Mutating an antibody Fv against a Helicobacter phage GemA/Gp16 family protein

The target is a phage protein of the GemA/Gp16 family from Helicobacter: MTPKQQALKAHLIKVIHTLRGQCGLGDEEVYRGVLQNAYGVRSSKDMELGDLIDFAKKLGYVPPKKDKEKAIFKNATQKQLDTIVGLWEQVARDKSPLALRNFCDKIIKKRPLYLSSLGVKEAQKVILALLEMKKRASVD

The starting Fv, with its heavy (HC) and light (LC) chains each numbered sequentially: VH: QVQLVQSGAEVKKPGSSVKVSCKASGGTSNDYIIHWVRQAPGQGLEWIGRIIPESGSTNYNQKFKGRATITADKSTSTAYMELSSLRSEDTAVYYCARTDVLSILGFEYWGQGTLVTVSS VL: QIQLTQSPSSLSASVGDRVTITCSASSSINYVYWYQQKPGKAPKAWIYYTSRLASGVPSRFSGSGSGTDYTLTISSLQPEDFATYYCQQKSSYPYTFGGGTKVEIK

The two are predicted to dock like this:
Amino acid sequence: MTPKQQALKAHLIKVIHTLRGQCGLGDEEVYRGVLQNAYGVRSSKDMELGDLIDFAKKLGYVPPKKDKEKAIFKNATQKQLDTIVGLWEQVARDKSPLALRNFCDKIIKKRPLYLSSLGVKEAQKVILALLEMKKRASVD
Amino acid sequence: QVQLVQSGAEVKKPGSSVKVSCKASGGTSNDYIIHWVRQAPGQGLEWIGRIIPESGSTNYNQKFKGRATITADKSTSTAYMELSSLRSEDTAVYYCARTDVLSILGFEYWGQGTLVTVSS
Amino acid sequence: QIQLTQSPSSLSASVGDRVTITCSASSSINYVYWYQQKPGKAPKAWIYYTSRLASGVPSRFSGSGSGTDYTLTISSLQPEDFATYYCQQKSSYPYTFGGGTKVEIK
Repeated sequence: MTPKQQALKAHLIKVIHTLRGQCGLGDEEVYRGVLQNAYGVRSSKDMELGDLIDFAKKLGYVPPKKDKEKAIFKNATQKQLDTIVGLWEQVARDKSPLALRNFCDKIIKKRPLYLSSLGVKEAQKVILALLEMKKRASVD
Repeated sequence: QVQLVQSGAEVKKPGSSVKVSCKASGGTSNDYIIHWVRQAPGQGLEWIGRIIPESGSTNYNQKFKGRATITADKSTSTAYMELSSLRSEDTAVYYCARTDVLSILGFEYWGQGTLVTVSS
Repeated sequence: QIQLTQSPSSLSASVGDRVTITCSASSSINYVYWYQQKPGKAPKAWIYYTSRLASGVPSRFSGSGSGTDYTLTISSLQPEDFATYYCQQKSSYPYTFGGGTKVEIK
């Protein structure tokens, strides 16, 4: 691995650690499980560079580029993502990340790879559905 | 609901190749992982390798010594596993299995299996 | 590569018995996954993350363990539990399975 590749790897590991919390991977057990399930490694330090790039992109990393202009980014706000995670913890019987993604599929007709890929309107729909579940659970 | 439908059973001679297909249907289009696992008659499960169709990234069990080639066609939601230089010990049921990239649920969905028989 | 050794390779037990299947890894792993397979069918995801039940798995099943030693337990064996159970590690490539434990109901 060249010095440039080593530096890029170190950078991507930092990027992944910054982004993982807002993608539902803040819990260490969940994060380690995802690494093992998708990439067969216990730590991002053991990932191949190509897989690090792939994983970072899936968490919302935008590589430096030469393109003319960037599209306007309309992803869900951090407050919306935190709200989804908090409500899910309150209402879900199965708290696995896949169960949350399956719930999203029922509501918005797509199963996101990570919560940070939801748009603002999609996240709002998910929040409203979770609030309705919470209300039903508390009916007297 | 996600379903994985595999190609039909095959009978092959030693030294030839086989290519098994696995078509995913149902569910939404997201990044997922297709694994290939085989099971010889009366034996346990053996992981061959996997592909992430969205990126094309692969990883193989070294046991297959480059004889296995896993590919995917995103436009048809179909993954393929080709095994070359077939031997009688390659006689097995070949399964595809799916999991999502951000999942911790292991191999959640399995195809029905494809029996490959290698005999002279 | 990490080898998984399951014990016993087969067992027979009566309905209502407590059954324990072990999975020992050649080096430390973080989690095991368990699959149930019935004759002529593909494996089904059964227990993930060592101890969490897949959707639809009866509560009489449980999983535990850490490091190199893991177990699957059936608290009160039922006729529909006749199957072969496989453990799997995903801590490093190649992913590997245990040799399986065939459970037969008397």

Every structure and outcome here is computed, and none has been measured.

HC S57A, HC L105P and LC Y95L against this target: a probable impairment, by the prediction. In the starting design, HC S57 hydrogen bonds to target D51, HC L105 rests on target L98, and LC Y95 bonds to the backbone of target Q36 and N37. The mutant cannot be placed reliably. Losing the hydroxyls or putting proline in CDR-H3 could be responsible, and the start remains the incumbent.

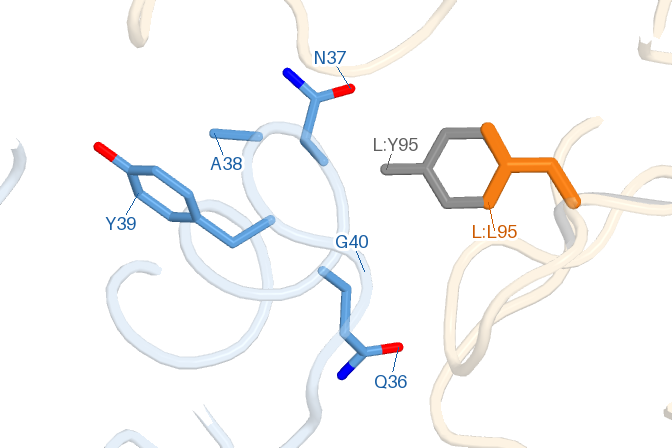
LC Y95L near target Q36 to G40, with the old side chain gray, the new one orange and target residues blue. In every panel, a dashed line is a polar contact in that particular model; the text goes by what most predictions agree on, which may be fewer bonds.

LC K90S seems to hurt predicted binding. This CDR-L3 lysine lies against target N37 and hydrogen bonds to it. Serine is probably too short to do either, though there is no dependable pose to confirm that.

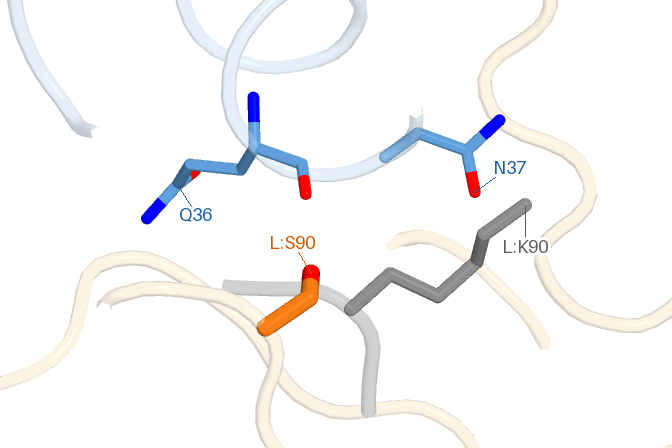
LC K90S beside target Q36 and N37.

So, HC T99D with HC Y109D versus the incumbent: the mutant is predicted to bind more weakly. In CDR-H3, T99 hydrogen bonds to target N37, while Y109 only grazes target R111. The mutant's placement is uncertain, but burying a carboxylate near N37 may be costly.

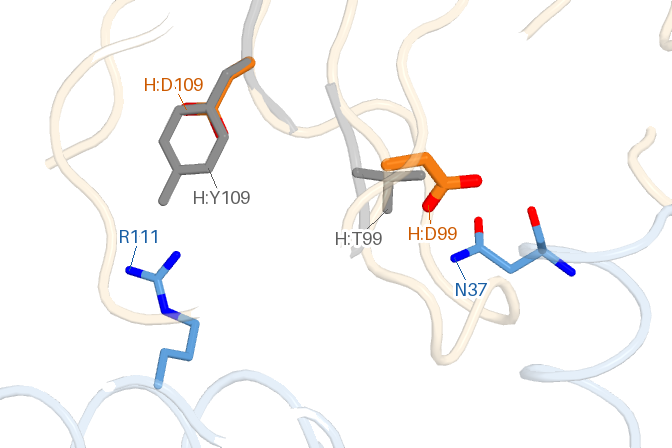
HC T99D and Y109D with target N37 and R111.

With HC I52L and HC S103G, predicted binding goes down. I52 in CDR-H2 leans on target Y39, and S103 in CDR-H3 bonds through its backbone to target N37. No clear pose emerges. Glycine could keep that bond but may loosen the loop, and leucine's different branching may fit less well.

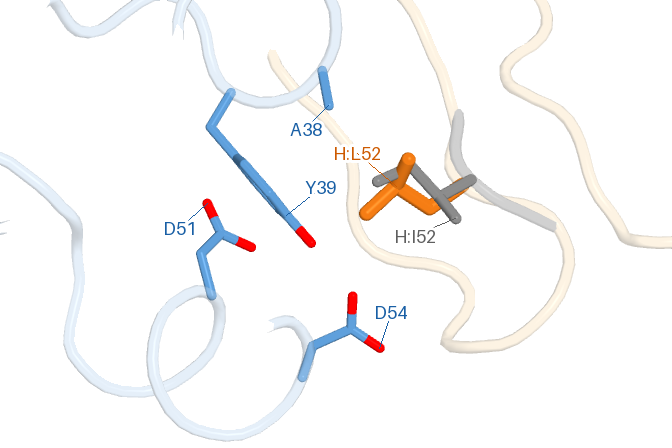
HC I52L among target A38, Y39, D51 and D54.

HC L102F and LC S51N on the target: a probable improvement in modelled binding. HC L102 touches target F55 and L113, whereas the phenylalanine sits among target L25, F55, K58 and L59, a largely hydrophobic patch suited to a ring. LC 51, in CDR-L2, makes no lasting contact either way. Elsewhere, HC V101 gains packing with target A38, and HC T28 loses its bond to target D105. The ring is the tempting explanation, but this mutant does not isolate it. Both mutations carry forward.

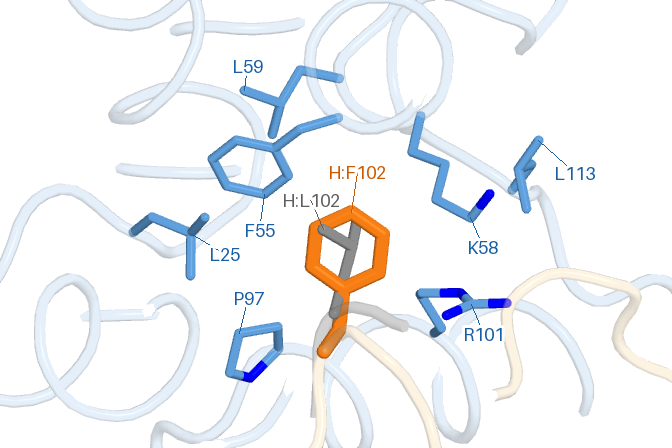
HC L102F with target L25, F55, K58, L59 and L113.

HC T99N with HC S103T seems to help predicted binding. HC 99 goes from resting against target N37 to hydrogen bonding with its backbone. HC T103 keeps the serine's backbone bond to N37 and adds one from its side chain. Better polar pairing around that asparagine plausibly explains the gain, and this mutant becomes the incumbent.

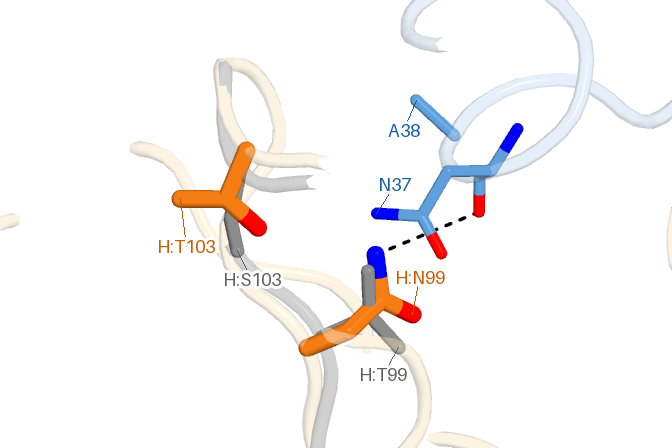
HC T99N and S103T around target N37 and A38.

HC F102L plus HC I104D, set against the incumbent, is expected to bind far more weakly. The ring leaves the target F55 patch, and a charge replaces the isoleucine covering target G33 and V34. I suspect the cost of stripping water from aspartate against that nonpolar surface, but there is no trustworthy pose to check.

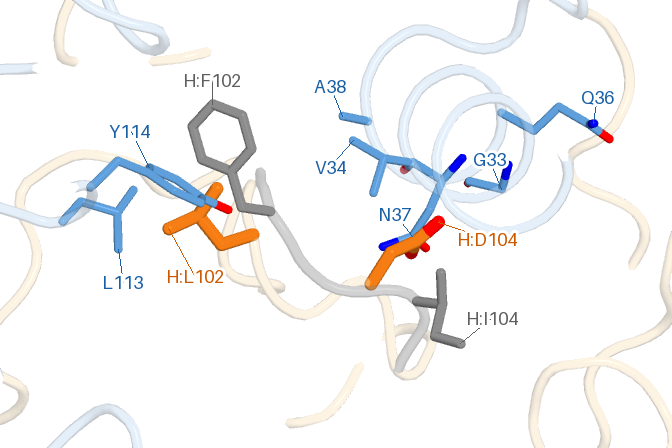
HC F102L and I104D near target G33, V34 and N37.

For LC N30M with LC S91K, predicted binding drops sharply. N30 in CDR-L1 and S91 in CDR-L3 both hydrogen bond to target Q36. Methionine merely brushes the area, and lysine lies against target Q36 and R42 without bonding. LC S28 also loses its backbone bond to R42. Leaving Q36 without these partners while bringing like charges together probably accounts for the loss.

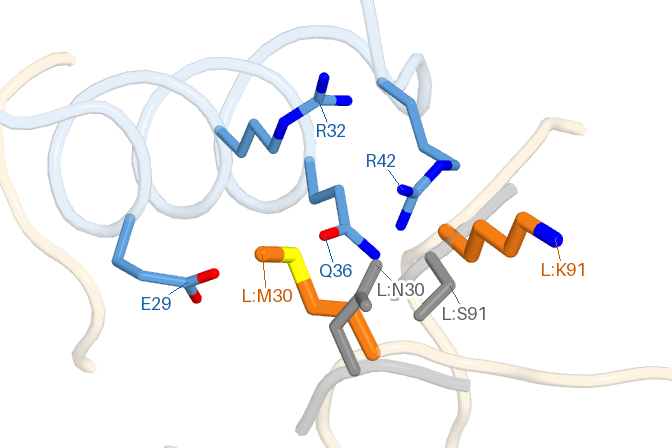
LC N30M and S91K with target E29, R32, Q36 and R42.

HC I52L, HC F102L and LC Y93T compute as a probable impairment. HC L52 keeps the isoleucine's contacts with target Y39 and D54, but HC L102 holds only target F55. LC Y93 in CDR-L3 covers target Y39 and G40 and bonds to their backbone, while threonine hardly reaches them. That looks a likely cost, although the mutations are not separated here.

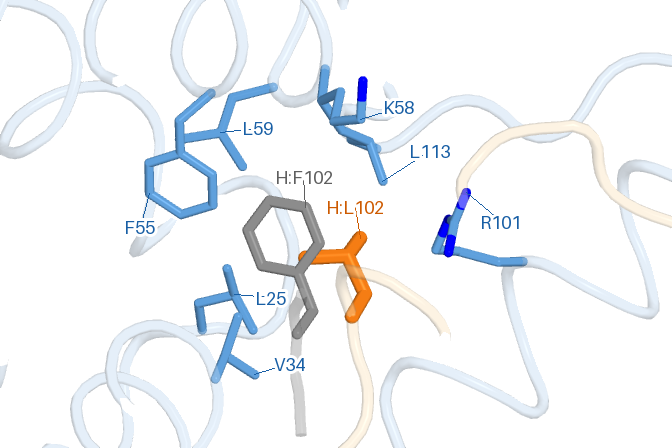
HC F102L near target L25, F55, K58 and L59.

HC R50K with LC Y31T appears to hurt modelled binding. The lysine preserves the salt bridge to target D51. In CDR-L1, threonine still meets target Q36 but gives up the tyrosine's contact with target G33 and its bond to the target E29 backbone. The pose shifts and CDR-H2 loses contacts, including the S57 bond to target D51, so the longer side chains may help set the docking angle.

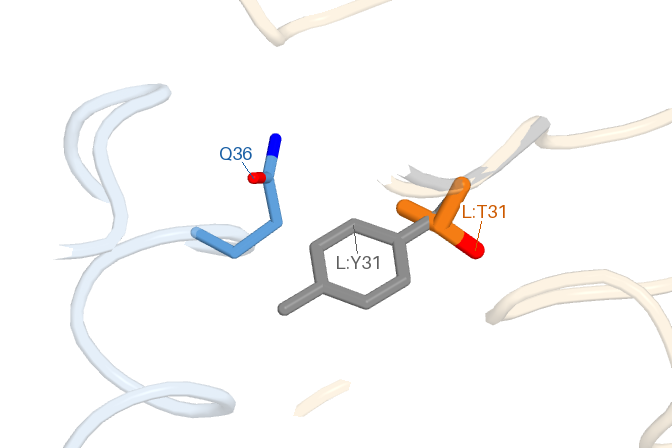
LC Y31T beside target Q36.

So, LC Y95F versus the incumbent: weaker predicted binding. The ring still rests on target G40, but without the hydroxyl, the bonds to the backbone of target Q36, N37 and G40 disappear. Nearby LC Y93 also loses its hold on G40. In this setting the hydroxyl appears useful.

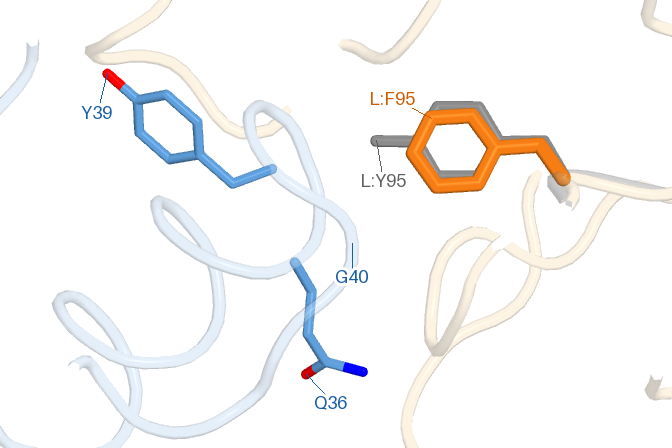
LC Y95F with target Q36, Y39 and G40.

With HC N99W, predicted binding falls steeply. The asparagine bonds to the backbone of target N37, and the mutant finds no convincing pose. Tryptophan is probably too bulky for a spot that accommodates threonine or asparagine.

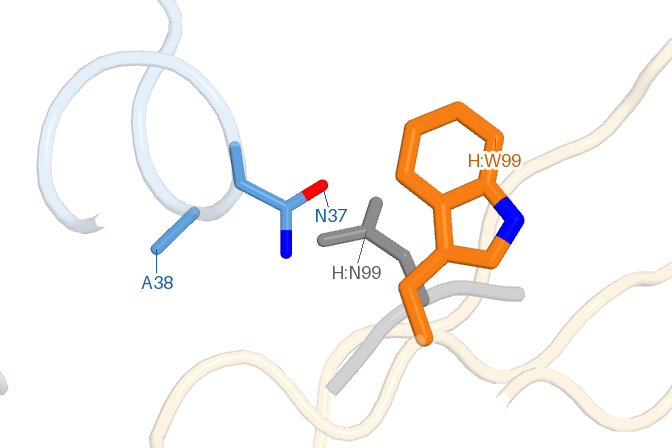
HC N99W beside target N37 and A38.

HC F102L alone on the target: a probable wash in predicted binding. Leucine keeps target F55 and L59 while letting go of L25 and K58. A smaller hydrophobe evidently suffices here, which cautions against crediting the ring for the earlier gain. It also points to the accompanying mutations, notably HC I104D, in the earlier F102L losses. The incumbent keeps F102.

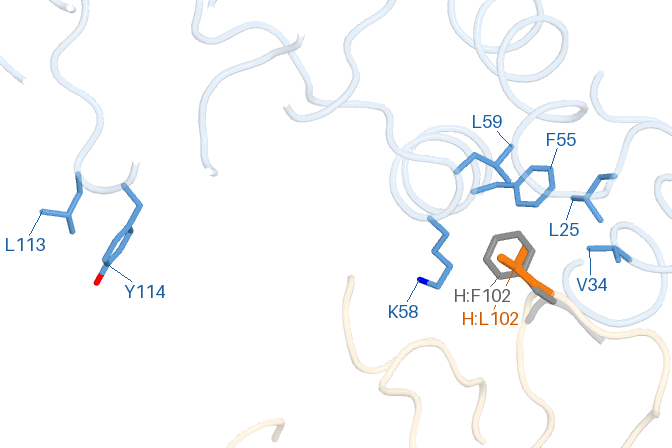
HC F102L facing target L25, F55, K58 and L59.

LC K90H, S92G and Y95F together seem to help computed binding. Histidine keeps the lysine's bond to the target N37 backbone, drops the one to its side chain, and adds contact with target Q36. LC 92 skims target G40 before and after, and LC F95 again loses the hydroxyl bonds. CDR-H3 rearranges around N37: N99 switches to its side chain, D100 gains a backbone bond, and T103 loses its side-chain bond. Since Y95F alone is unfavorable, its companions presumably compensate or change what that position needs. All three enter the incumbent.

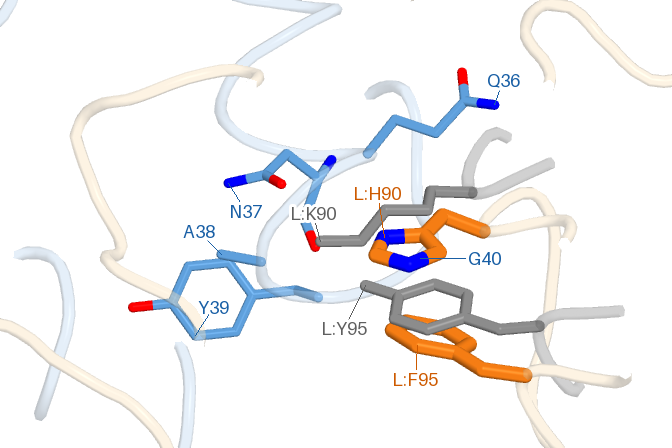
LC K90H and Y95F along target Q36 to G40.

Compared with that incumbent, HC I33L is predicted to bind more tightly. This CDR-H1 position sits on target A38 either way, so its own contacts do not explain the gain. LC Y93 picks up a bond to the A38 backbone and LC F95 meets target Y39, suggesting a subtle reseating. The leucine is kept.

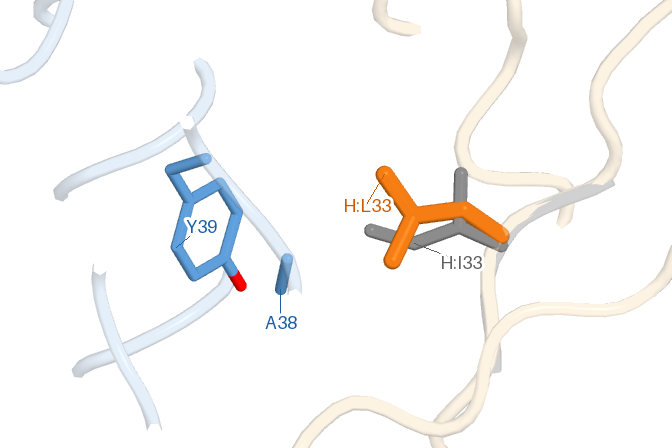
HC I33L beside target A38 and Y39.

For HC E54H with LC H90M, expected binding goes down a long way. HC E54 in CDR-H2 only brushes target D54 and K58, whereas LC H90 bonds to the target N37 backbone. Methionine cannot replace that bond, making it the likelier culprit, but the mutant has no reliable pose and neither mutation is tested alone.

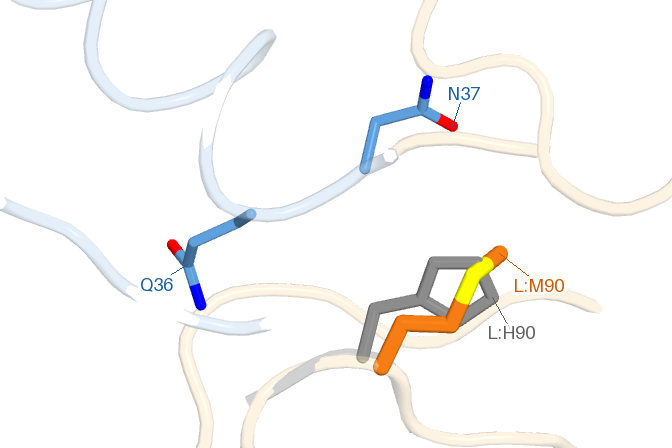
LC H90M near target Q36 and N37.

HC F102L and LC F95W on the target: probably a large impairment, as modelled. Leucine now only grazes target V34 and F55. Tryptophan covers target A38, Y39 and G40 just as phenylalanine does, yet HC N99 loses its bond to target N37 and HC S55 leaves target D54. With F102L about neutral in an earlier background, I suspect the larger ring is wedging the interface apart.

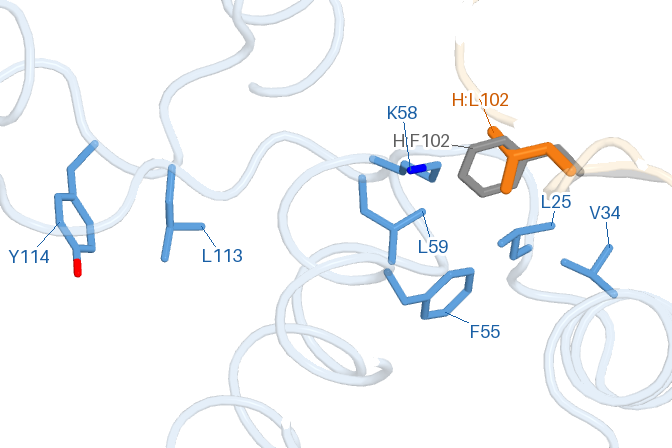
HC F102L with target L25, V34, F55 and L59.

The best design overall is the one reached with HC I33L, and it is predicted to bind far better than the start, with a confidently modelled interface. It carries HC I33L, T99N, L102F and S103T, plus LC S51N, K90H, S92G and Y95F: VH: QVQLVQSGAEVKKPGSSVKVSCKASGGTSNDYLIHWVRQAPGQGLEWIGRIIPESGSTNYNQKFKGRATITADKSTSTAYMELSSLRSEDTAVYYCARNDVFTILGFEYWGQGTLVTVSS VL: QIQLTQSPSSLSASVGDRVTITCSASSSINYVYWYQQKPGKAPKAWIYYTNRLASGVPSRFSGSGSGTDYTLTISSLQPEDFATYYCQQHSGYPFTFGGGTKVEIK

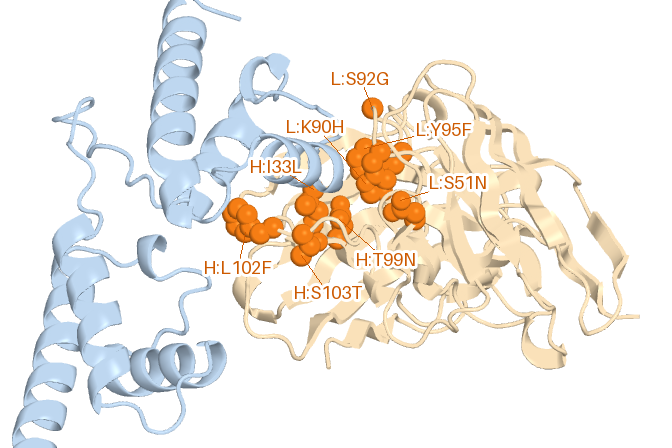
The final complex, with the target pale blue, the binder pale orange and side chains that differ from the start as orange spheres.

The predictions favor, above all, well-fitted hydrogen bonding partners around target Q36 and N37. N37 is held by HC N99, the backbone of HC D100, T103 and G106, and LC Y31, Y33 and H90. Q36 pairs with the small, neutral LC N30 and S91.

Around that polar center they favor hydrophobic and aromatic cover: HC L33 and V101 on target A38, HC I104 on target G33, LC Y93 and F95 along target A38 to G40, and phenylalanine or leucine at HC 102 for target F55 and L59. In CDR-H2, R50 and S57 supply a positive charge and a hydroxyl for target D51, while I52 rests on target D54.

They disfavor tryptophan at HC 99, serine at LC 90 and, judging from combined mutants, aspartate at HC 104, tryptophan at LC 95, long replacements for the Q36 partners, and shrinking the tyrosines at LC 31 and 93. Context matters too, since phenylalanine at LC 95 comes out ahead only alongside LC H90 and G92.